# Side-chain swaps in an antibody against a GIY-YIG domain protein

The target was a GIY-YIG domain-containing protein from Alphaproteobacteria, possibly a single domain of it.

Target sequence: MSESFLVNTGFLPVGSWRAAACRPHKAAWLRSQPGLYAFVIEHTVMYVGETVTLHRRLRNYGNRAFRNGNNAQRKVHVGIASSTAENIEVAIFARVVPGADKELLLPMQNALIQALQPPWNGTIR

The binder was an antibody Fv with a heavy chain (HC) and a light chain (LC), each numbered sequentially and not by an antibody scheme.

Starting design: VH: EVQLVESGGGLVQPGGSLRLSCATSGYTSSSYFIHWVRQAPGKGLEWVASIYASGGTTNYNQRFKGRFTISLDKSKRTAYLQMNSLRAEDTAVYYCASYGSVDYDYWGQGTLVTVSS VL: DIQMTQSPSSLSASVGDRVTITCRASQSIGYLNSNVVHWYQQKPGKAPKVLISYISVLESGVPSRFSGSGSGTDFTLTISSLQPEDFATYYCQHLGPNSWTFGQGTKVEIK

This is the structural model for those sequences.
């Protein structure tokens, strides 16, 4: 189960999206923290990302402007939109990496992408 | 609120077997591990085993693999630790614990296992 | 397997003292798991509770006198001004891909 790989590397569930409700930033400890995040459907990892601001990044995925802006063609945004339109729950996982910058976070994200091969990582041409 | 309650501890002879239970409640998803952690009298914490609630992935401290088996009955929401071939050094308080939900770690109260003639 | 060694094994201190506890990994922690180091407090007769997660993140309700730091193989828990309720045993813990690993503990006693 690819979800258990996340938890074995220190990810924790932080919320989910569904048609009517989204709570991706409930944990206070994500505030102003850099780290990694992942989106999961039925225990399968669909996407892995990195950010220097976990709380803001996860909130922005729920923001309609973020999903409809310059990122409208990305697999992850299309995946979230189609899943929530069909009332499929998208679980949200996060892992804090205190003090990290992109120089540390990008290799960590790339290692996870290589290990898990998430379907939503990448840009739809 | 997540709650964990251990049971099944007691006195057992060397070479005997015992099954511990960890009744769980309050989870809203299956995205968490249940761990068994033990503590011998006057000693430190020692991780024993873990099971992922979804899919049943298990991990074992190699010191106990082959003698101890962790399992989870989803319908009863109860994790188990089957302990076989018990020895005096297995005398300890056994805790079940979990985390995998944001803002929480959860531990039960512990159950005492005494392995003695 | 990675072993976590705490130092000191015990210490005696007075209320108001600054207390520093260290934890050292036996070898370099794999870089996906390198920051998954937690600190627990345990009082007699009670289950442990997490104080600090991911090296330096205070858990909800933990007083700000507790802090964590470290990198590589060396990690530190600091109590800036020891209070009567802080006399307890402290454990570091590392989450590896296939295991939890606890340090042996540090008992903090009143002098």
């Amino acid at each position: 189960m690819s979800e258990s790989f996340l938890v074995n590397t220190g990810f924790l569930p932080v919320g989910s999206w569904r048609a009517a409700a989204c709570r991706p930033h409930k944990a206070a400890w994500l505030r102003s923290q850099p780290g990694l995040y992942a989106f999961v459907i039925e225990h399968t990892v669909m996407y892995v990302g990195e950010t220097v601001t976990l709380h803001r990044r996860l909130r922005n995925y729920g923001n309609r402007a973020f999903r409809n802006g310059n990122n409208a063609q990305r697999k992850v945004h299309v995946g979230i939109a189609s899943s929530t339109a069909e009332n499929i729950e998208v679980a949200i996982f996060a892992r804090v990496v205190p003090g990290a910058d992109k120089e540390l976070l990008l290799p960590m994200q790339n290692a996870l992408i290589q290990a898990l091969q998430p379907p939503w990582n990448g840009t739809i041409r | 609120e997540v709650q964990l309650v251990e049971s099944g501890g007691g006195l057992v002879q060397p070479g005997g077997s015992l099954r511990l239970s960890c009744a769980t409640s309050g989870y809203t998803s299956s995205s968490y591990f249940i761990h068994w952690v033990r503590q011998a009298p006057g000693k430190g914490l020692e991780w024993v085993a873990s099971i992922y609630a979804s899919g049943g992935t298990t991990n074992y401290n190699q010191r106990f693999k082959g003698r101890f088996t962790i399992s989870l009955d989803k319908s009863k929401r109860t994790a188990y630790l089957q302990m076989n071939s018990l020895r005096a050094e297995d005398t300890a308080v056994y805790y079940c614990a979990s985390y995998g939900s944001v803002d929480y770690d959860y531990w039960g109260q512990g159950t005492l296992v005494t392995v003695s003639s | 397997d990675i072993q976590m060694t705490q130092s000191p094994s015990s210490l005696s201190a007075s209320v108001g003292d600054r207390v520093t506890i260290t934890c050292r990994a036996s070898q370099s922690i794999g870089y996906l798991n390198s920051n998954v180091v937690h600190w627990y407090q345990q009082k007699p007769g009670k289950a442990p509770k997490v104080l600090i997660s991911y090296i330096s993140v205070l858990e909800s309700g933990v007083p700000s006198r507790f802090s964590g730091s470290g990198s590589g193989t060396d990690f530190t828990l600091t109590i800036s001004s020891l209070q009567p309720e802080d006399f307890a045993t402290y454990y570091c813990q590392h989450l590896g891909p296939n295991s939890w690993t606890f340090g042996q503990g540090t008992k903090v006693e009143i002098k």

Nothing was tested at the bench; every structure and every effect on binding was a model's prediction.

The site combined the target's N-terminal helix and following loop (E3 to G10), a stretch from F93 to P98, and a helix bearing P107, M108, A111 and L112, along with W29 and H43. At the start, HC F33 and Y52 lay against the N-terminal helix, LC Y31 and L32 against the later helix, and LC Y54 and V57 against target W29.

## 1. HC S30T

HC S30T scored far below the starting design. The serine, in CDR-H1, had hydrogen-bonded to target H43. Threonine keeps the hydroxyl but adds a methyl group, which might have crowded that contact, although the variant could not be placed reliably enough to tell.

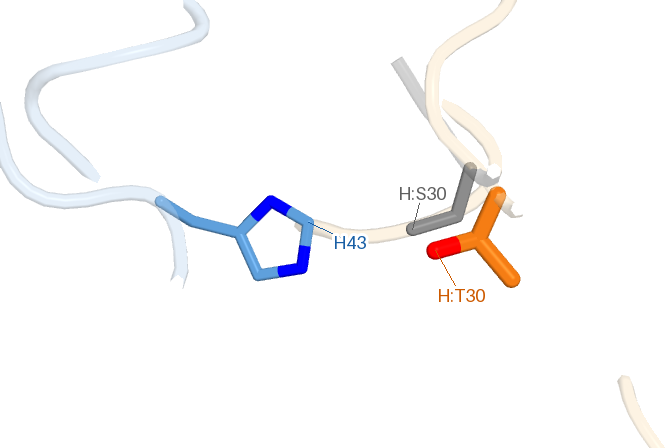
HC S30T near target H43, overlaid on the earlier pose, with the old side chain gray, the new one orange and target residues blue. Throughout, dashed lines are the polar contacts of just the one model drawn; the description keeps to bonds found in a majority of the models.

## 2. LC V57A

LC V57A was predicted to be deleterious. The CDR-L2 valine had rested against target W29, and alanine offers an aromatic ring less nonpolar surface. That explanation remained tentative because the new pose was uncertain.

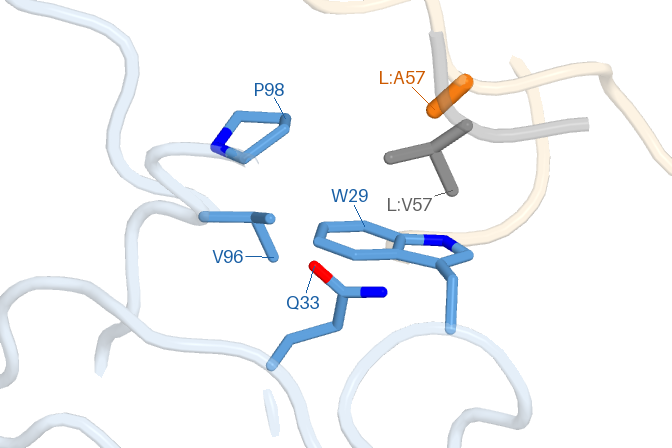
LC V57A with target W29, Q33, V96 and P98.

## 3. HC S30T/D103T and LC V57K

With HC S30T/D103T and LC V57K, the modelled interaction got stronger, and this variant became the running best. HC T30 only brushed target H43, without the serine's hydrogen bond, and position 103 lost its faint contact with target K26. LC K57 grazed target W29, V96 and P98, where valine had packed against W29.

Elsewhere, LC N33 gained contact with target T9, while HC S54 left target H43 and LC Y54 left target W29. These contacts did not explain the gain, and no single swap could be credited. HC S30T, so costly alone, was carried forward with the other two.

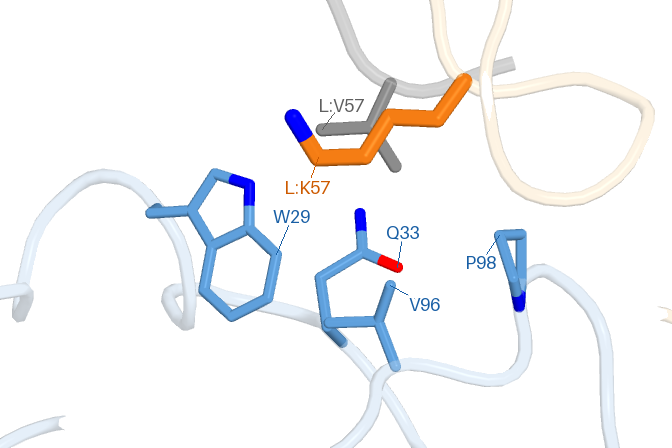
LC V57K with target W29, Q33, V96 and P98.

## 4. HC Y52I

HC Y52I was predicted to be roughly neutral and was not kept. The CDR-H2 tyrosine had covered target M1, E3, S4 and V7 and hydrogen-bonded to E3. Isoleucine retained only S4 and V7, and HC F33 also lost some packing. A new hydrogen bond from HC T30 to target E89 may have offset these losses.

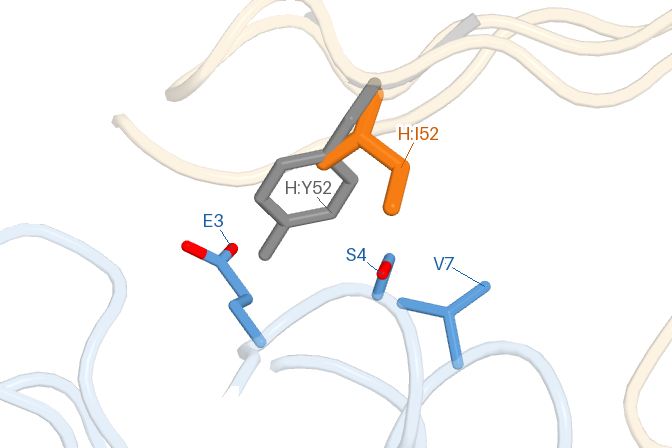
HC Y52I with target E3, S4 and V7, the old binder overlaid on the new pose.

## 5. HC Y104D

HC Y104D scored above the running best and replaced it. Neither residue at this CDR-H3 position touched the target steadily, so the effect was probably indirect, perhaps through a change in loop shape. HC Y99 gained packing against target V7 and N8, and HC S54 against target M1. Meanwhile, LC N33 lost its contacts with target N8 and T9, and LC Y54 its hydrogen bond to target G10.

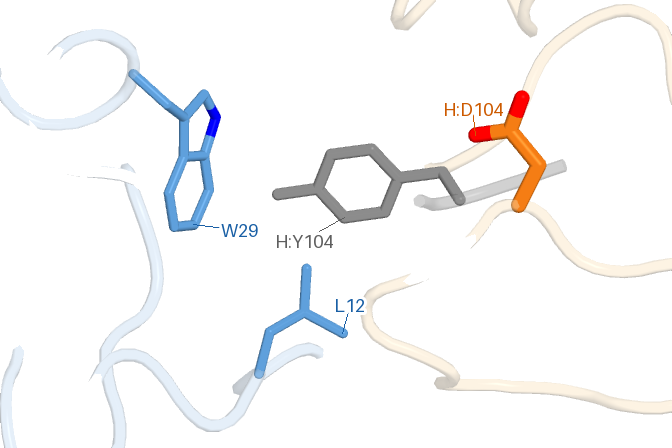
HC Y104D with target L12 and W29.

## 6. HC V102T and LC N33R/N35L

Combining HC V102T with LC N33R/N35L weakened the modelled interaction. HC V102 had lain against target P13 and bonded through its backbone to target K26; threonine held neither contact. In CDR-L1, R33 reached target P107, where asparagine had only skimmed target N8 and R95. LC N35 had packed against and hydrogen-bonded to target R95, but leucine, lacking a polar side chain, made no lasting contact. Either loss could have mattered.

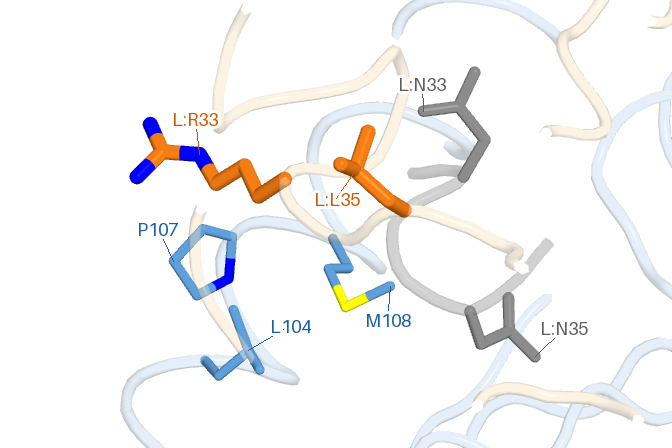
LC N33R/N35L with target L104, P107 and M108, the old binder overlaid on the new pose.

## 7. HC F33S/S101Y and LC W100N

The variant carrying HC F33S/S101Y and LC W100N scored far below the running best. HC F33 had covered target S4, V7 and N8, whereas HC S101 and LC W100 had made only glancing contact with target L12 and N8, respectively. All three swaps changed side-chain size sharply, and no dependable pose emerged to help separate their effects.

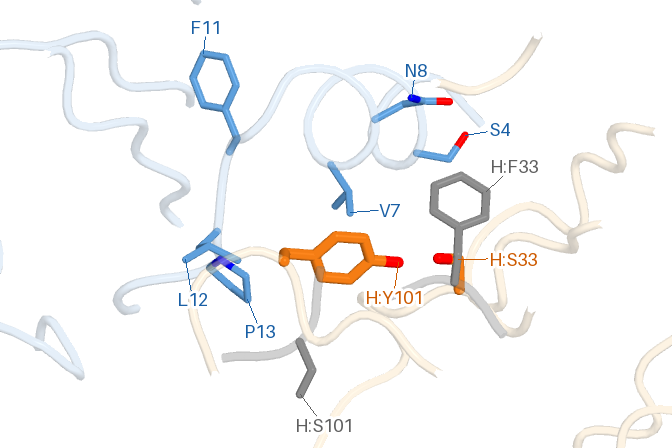
HC F33S/S101Y overlaid on the earlier pose, with target S4, V7, N8 and F11 to P13.

## 8. HC V102Q

HC V102Q was predicted to be deleterious. Glutamine gave up the valine's contacts with target P13 and K26 and merely brushed target L12. Nearby HC Y99 lost its hydrogen bond to the backbone of target V7, and new LC contacts at target N8 and G10 evidently did not compensate. Together with variant 6, this suggested that a compact nonpolar residue suited this part of CDR-H3 better than a polar one.

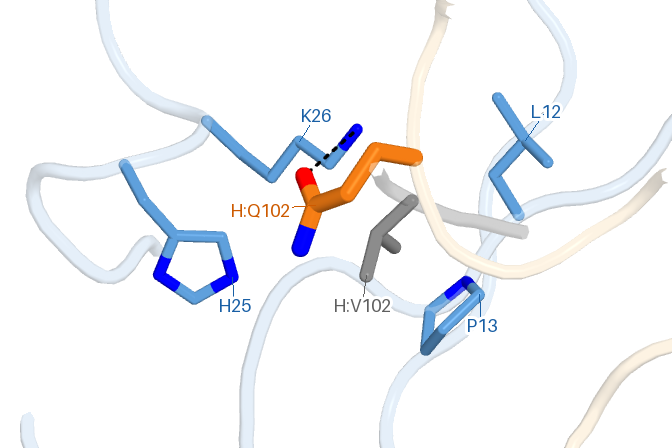
HC V102Q with target L12, P13, H25 and K26.

## 9. LC Y54W/L95Y/P97I

The modelled interaction got much weaker with LC Y54W/L95Y/P97I. LC Y54 had lain against target G10, while L95 and P97 in CDR-L3 had lightly touched target N8. Larger rings may have fitted poorly, or removing proline may have loosened the loop, but the model gave no trustworthy arrangement to support either idea.

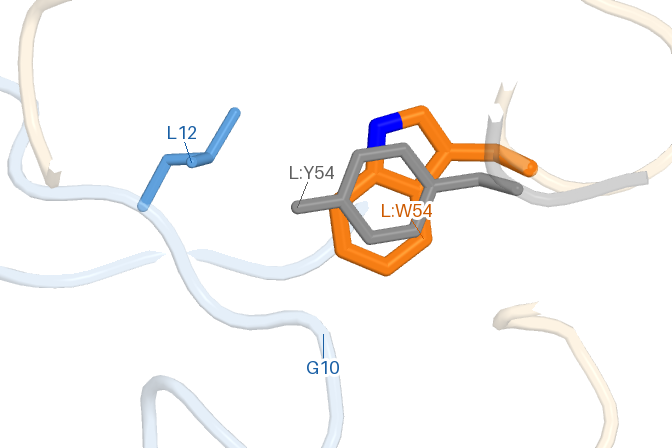
LC Y54W overlaid on the earlier pose, with target G10 and L12.

## 10. HC F33S

HC F33S alone was predicted to be beneficial and joined the running best. The CDR-H1 phenylalanine had packed against target S4, V7 and N8, whereas serine scarcely reached N8. HC T57 also lost its hold on target S4. In exchange, HC S54 bonded to target H43, and HC Y99 moved its hydrogen bond from the backbone of target V7 to that of G10, against which it now packed.

Removing the ring plausibly let the neighbouring loops settle differently. Because variant 7 had the same parent, its poor result pointed to HC S101Y, LC W100N or the combination of swaps.

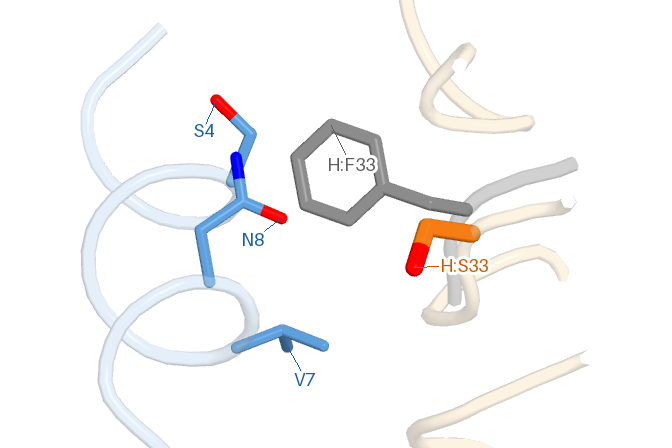
HC F33S with target S4, V7 and N8.

## 11. HC T30N/Y99T and LC N33D

HC T30N/Y99T with LC N33D scored far below the running best. HC Y99 had spanned target V7, G10 and L12 and bonded to the G10 backbone, but the much shorter threonine only grazed V7. HC position 30 lost a marginal contact with target H43, and LC D33 kept the packing against target T9. Contacts with target K26, W29 and M108 were lost elsewhere. Removing the tyrosine seemed the likeliest cause, though it was not tested alone.

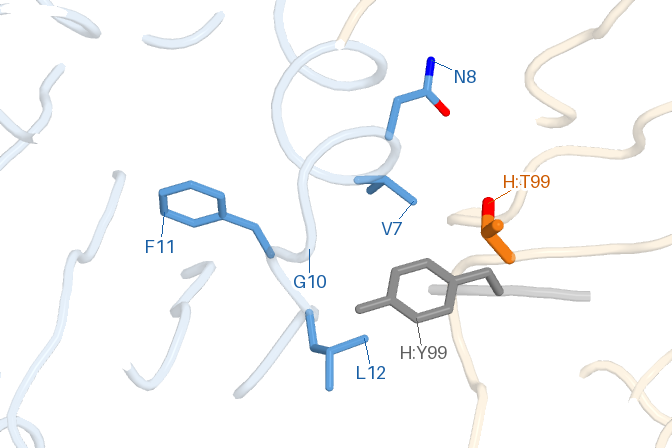
HC Y99T with target V7, N8, G10, F11 and L12.

## 12. LC Y31I

LC Y31I was predicted to be strongly deleterious. The CDR-L1 tyrosine had rested on target P107 and M108, and the variant had no reliable pose. Proline and methionine both pack well against aromatic faces, so a branched aliphatic side chain was probably a poor substitute despite being hydrophobic.

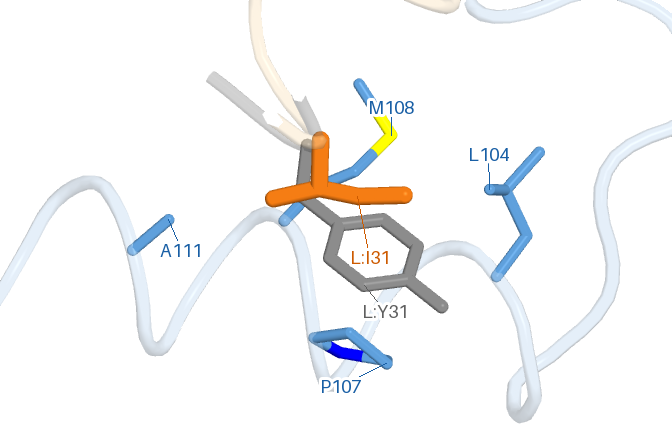
LC Y31I with target L104, P107, M108 and A111.

## 13. LC N35E

LC N35E made the modelled interaction much weaker. The asparagine had hydrogen-bonded to target R95 and the V96 backbone while packing against target V97 and M108. Glutamate might seem a natural partner for arginine, but it is longer and its charged side chain cannot donate a hydrogen bond. Either difference could have spoiled the fit; the new contacts could not be established.

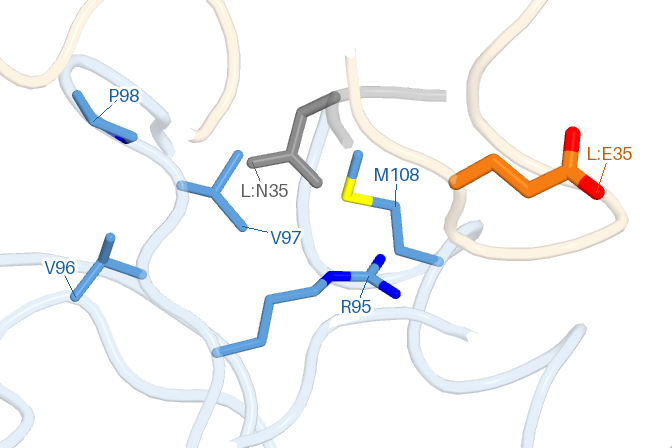
LC N35E overlaid on the earlier pose, with target R95 to P98 and M108.

## 14. HC Y99E/T103Q and LC Y54W

Together, HC Y99E/T103Q and LC Y54W scored far below the running best. HC T103 had hardly touched target K26, but both tyrosines had bonded to the backbone of target G10. HC Y99 had also covered target V7 and L12, an unpromising surface for a charge, and LC Y54 had packed against target W29, R95, V96 and P98. Replacing either tyrosine could have been costly, but the pose was unresolved and neither swap was isolated.

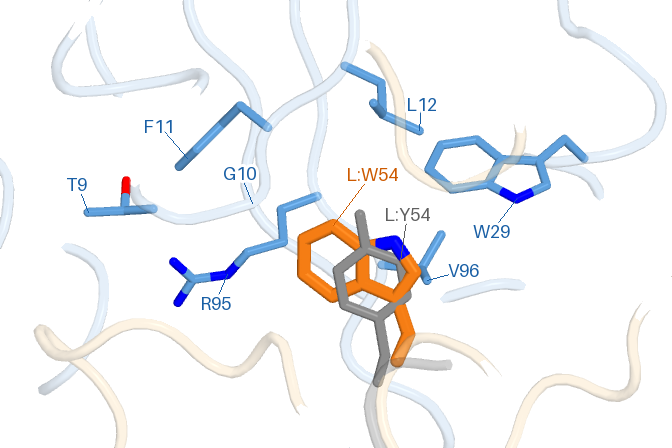
LC Y54W overlaid on the earlier pose, with target T9 to L12, W29, R95 and V96.

## 15. HC Y52W

HC Y52W was predicted to be highly deleterious. Tyrosine had fitted against target M1, E3, S4 and V7, with a hydrogen bond to E3, and the tryptophan variant could not be positioned with confidence. Isoleucine had lost that bond at little cost in an earlier background, so excess bulk was the more plausible problem.

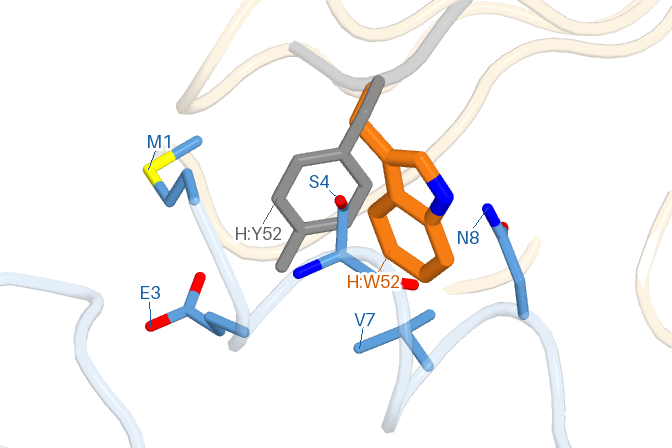
HC Y52W overlaid on the earlier pose, with target M1, E3, S4, V7 and N8.

## The final design and what the target wanted

The best design overall was variant 10, carrying HC S30T/F33S/D103T/Y104D and LC V57K. It scored far above the start, and its interface was predicted with moderate confidence.

Final design: VH: EVQLVESGGGLVQPGGSLRLSCATSGYTSTSYSIHWVRQAPGKGLEWVASIYASGGTTNYNQRFKGRFTISLDKSKRTAYLQMNSLRAEDTAVYYCASYGSVTDDYWGQGTLVTVSS VL: DIQMTQSPSSLSASVGDRVTITCRASQSIGYLNSNVVHWYQQKPGKAPKVLISYISKLESGVPSRFSGSGSGTDFTLTISSLQPEDFATYYCQHLGPNSWTFGQGTKVEIK

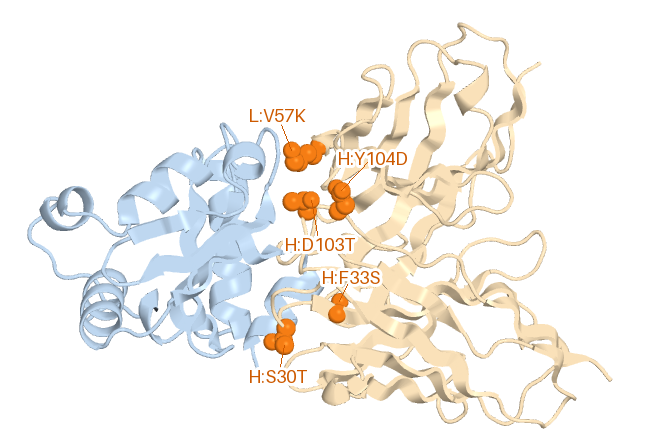
The whole final complex, with the target pale blue, the binder pale orange and side chains that differ from the start as orange spheres.

The predictions favored an interface carried largely by tyrosines: HC Y52 on the target's N-terminal helix, LC Y31 on target P107 and M108, and HC Y99 and LC Y54 bonded to the backbone of target G10, although the last two were only ever swapped alongside other residues. They also favored a short amide at LC 35 beside target R95 and a compact nonpolar residue at HC 102. LC L32 supplied hydrophobic packing against target F5, A111 and L112 but was never varied.

Around that core, the model preferred a small serine to phenylalanine at HC 33 and aspartate to tyrosine at HC 104, both apparently acting through their neighbours. At LC 57, it seemed to favor a side chain long enough to reach target W29. The predictions argued against tryptophan at HC 52, isoleucine in place of the ring at LC 31, glutamate at LC 35, glutamine at HC 102 and alanine at LC 57.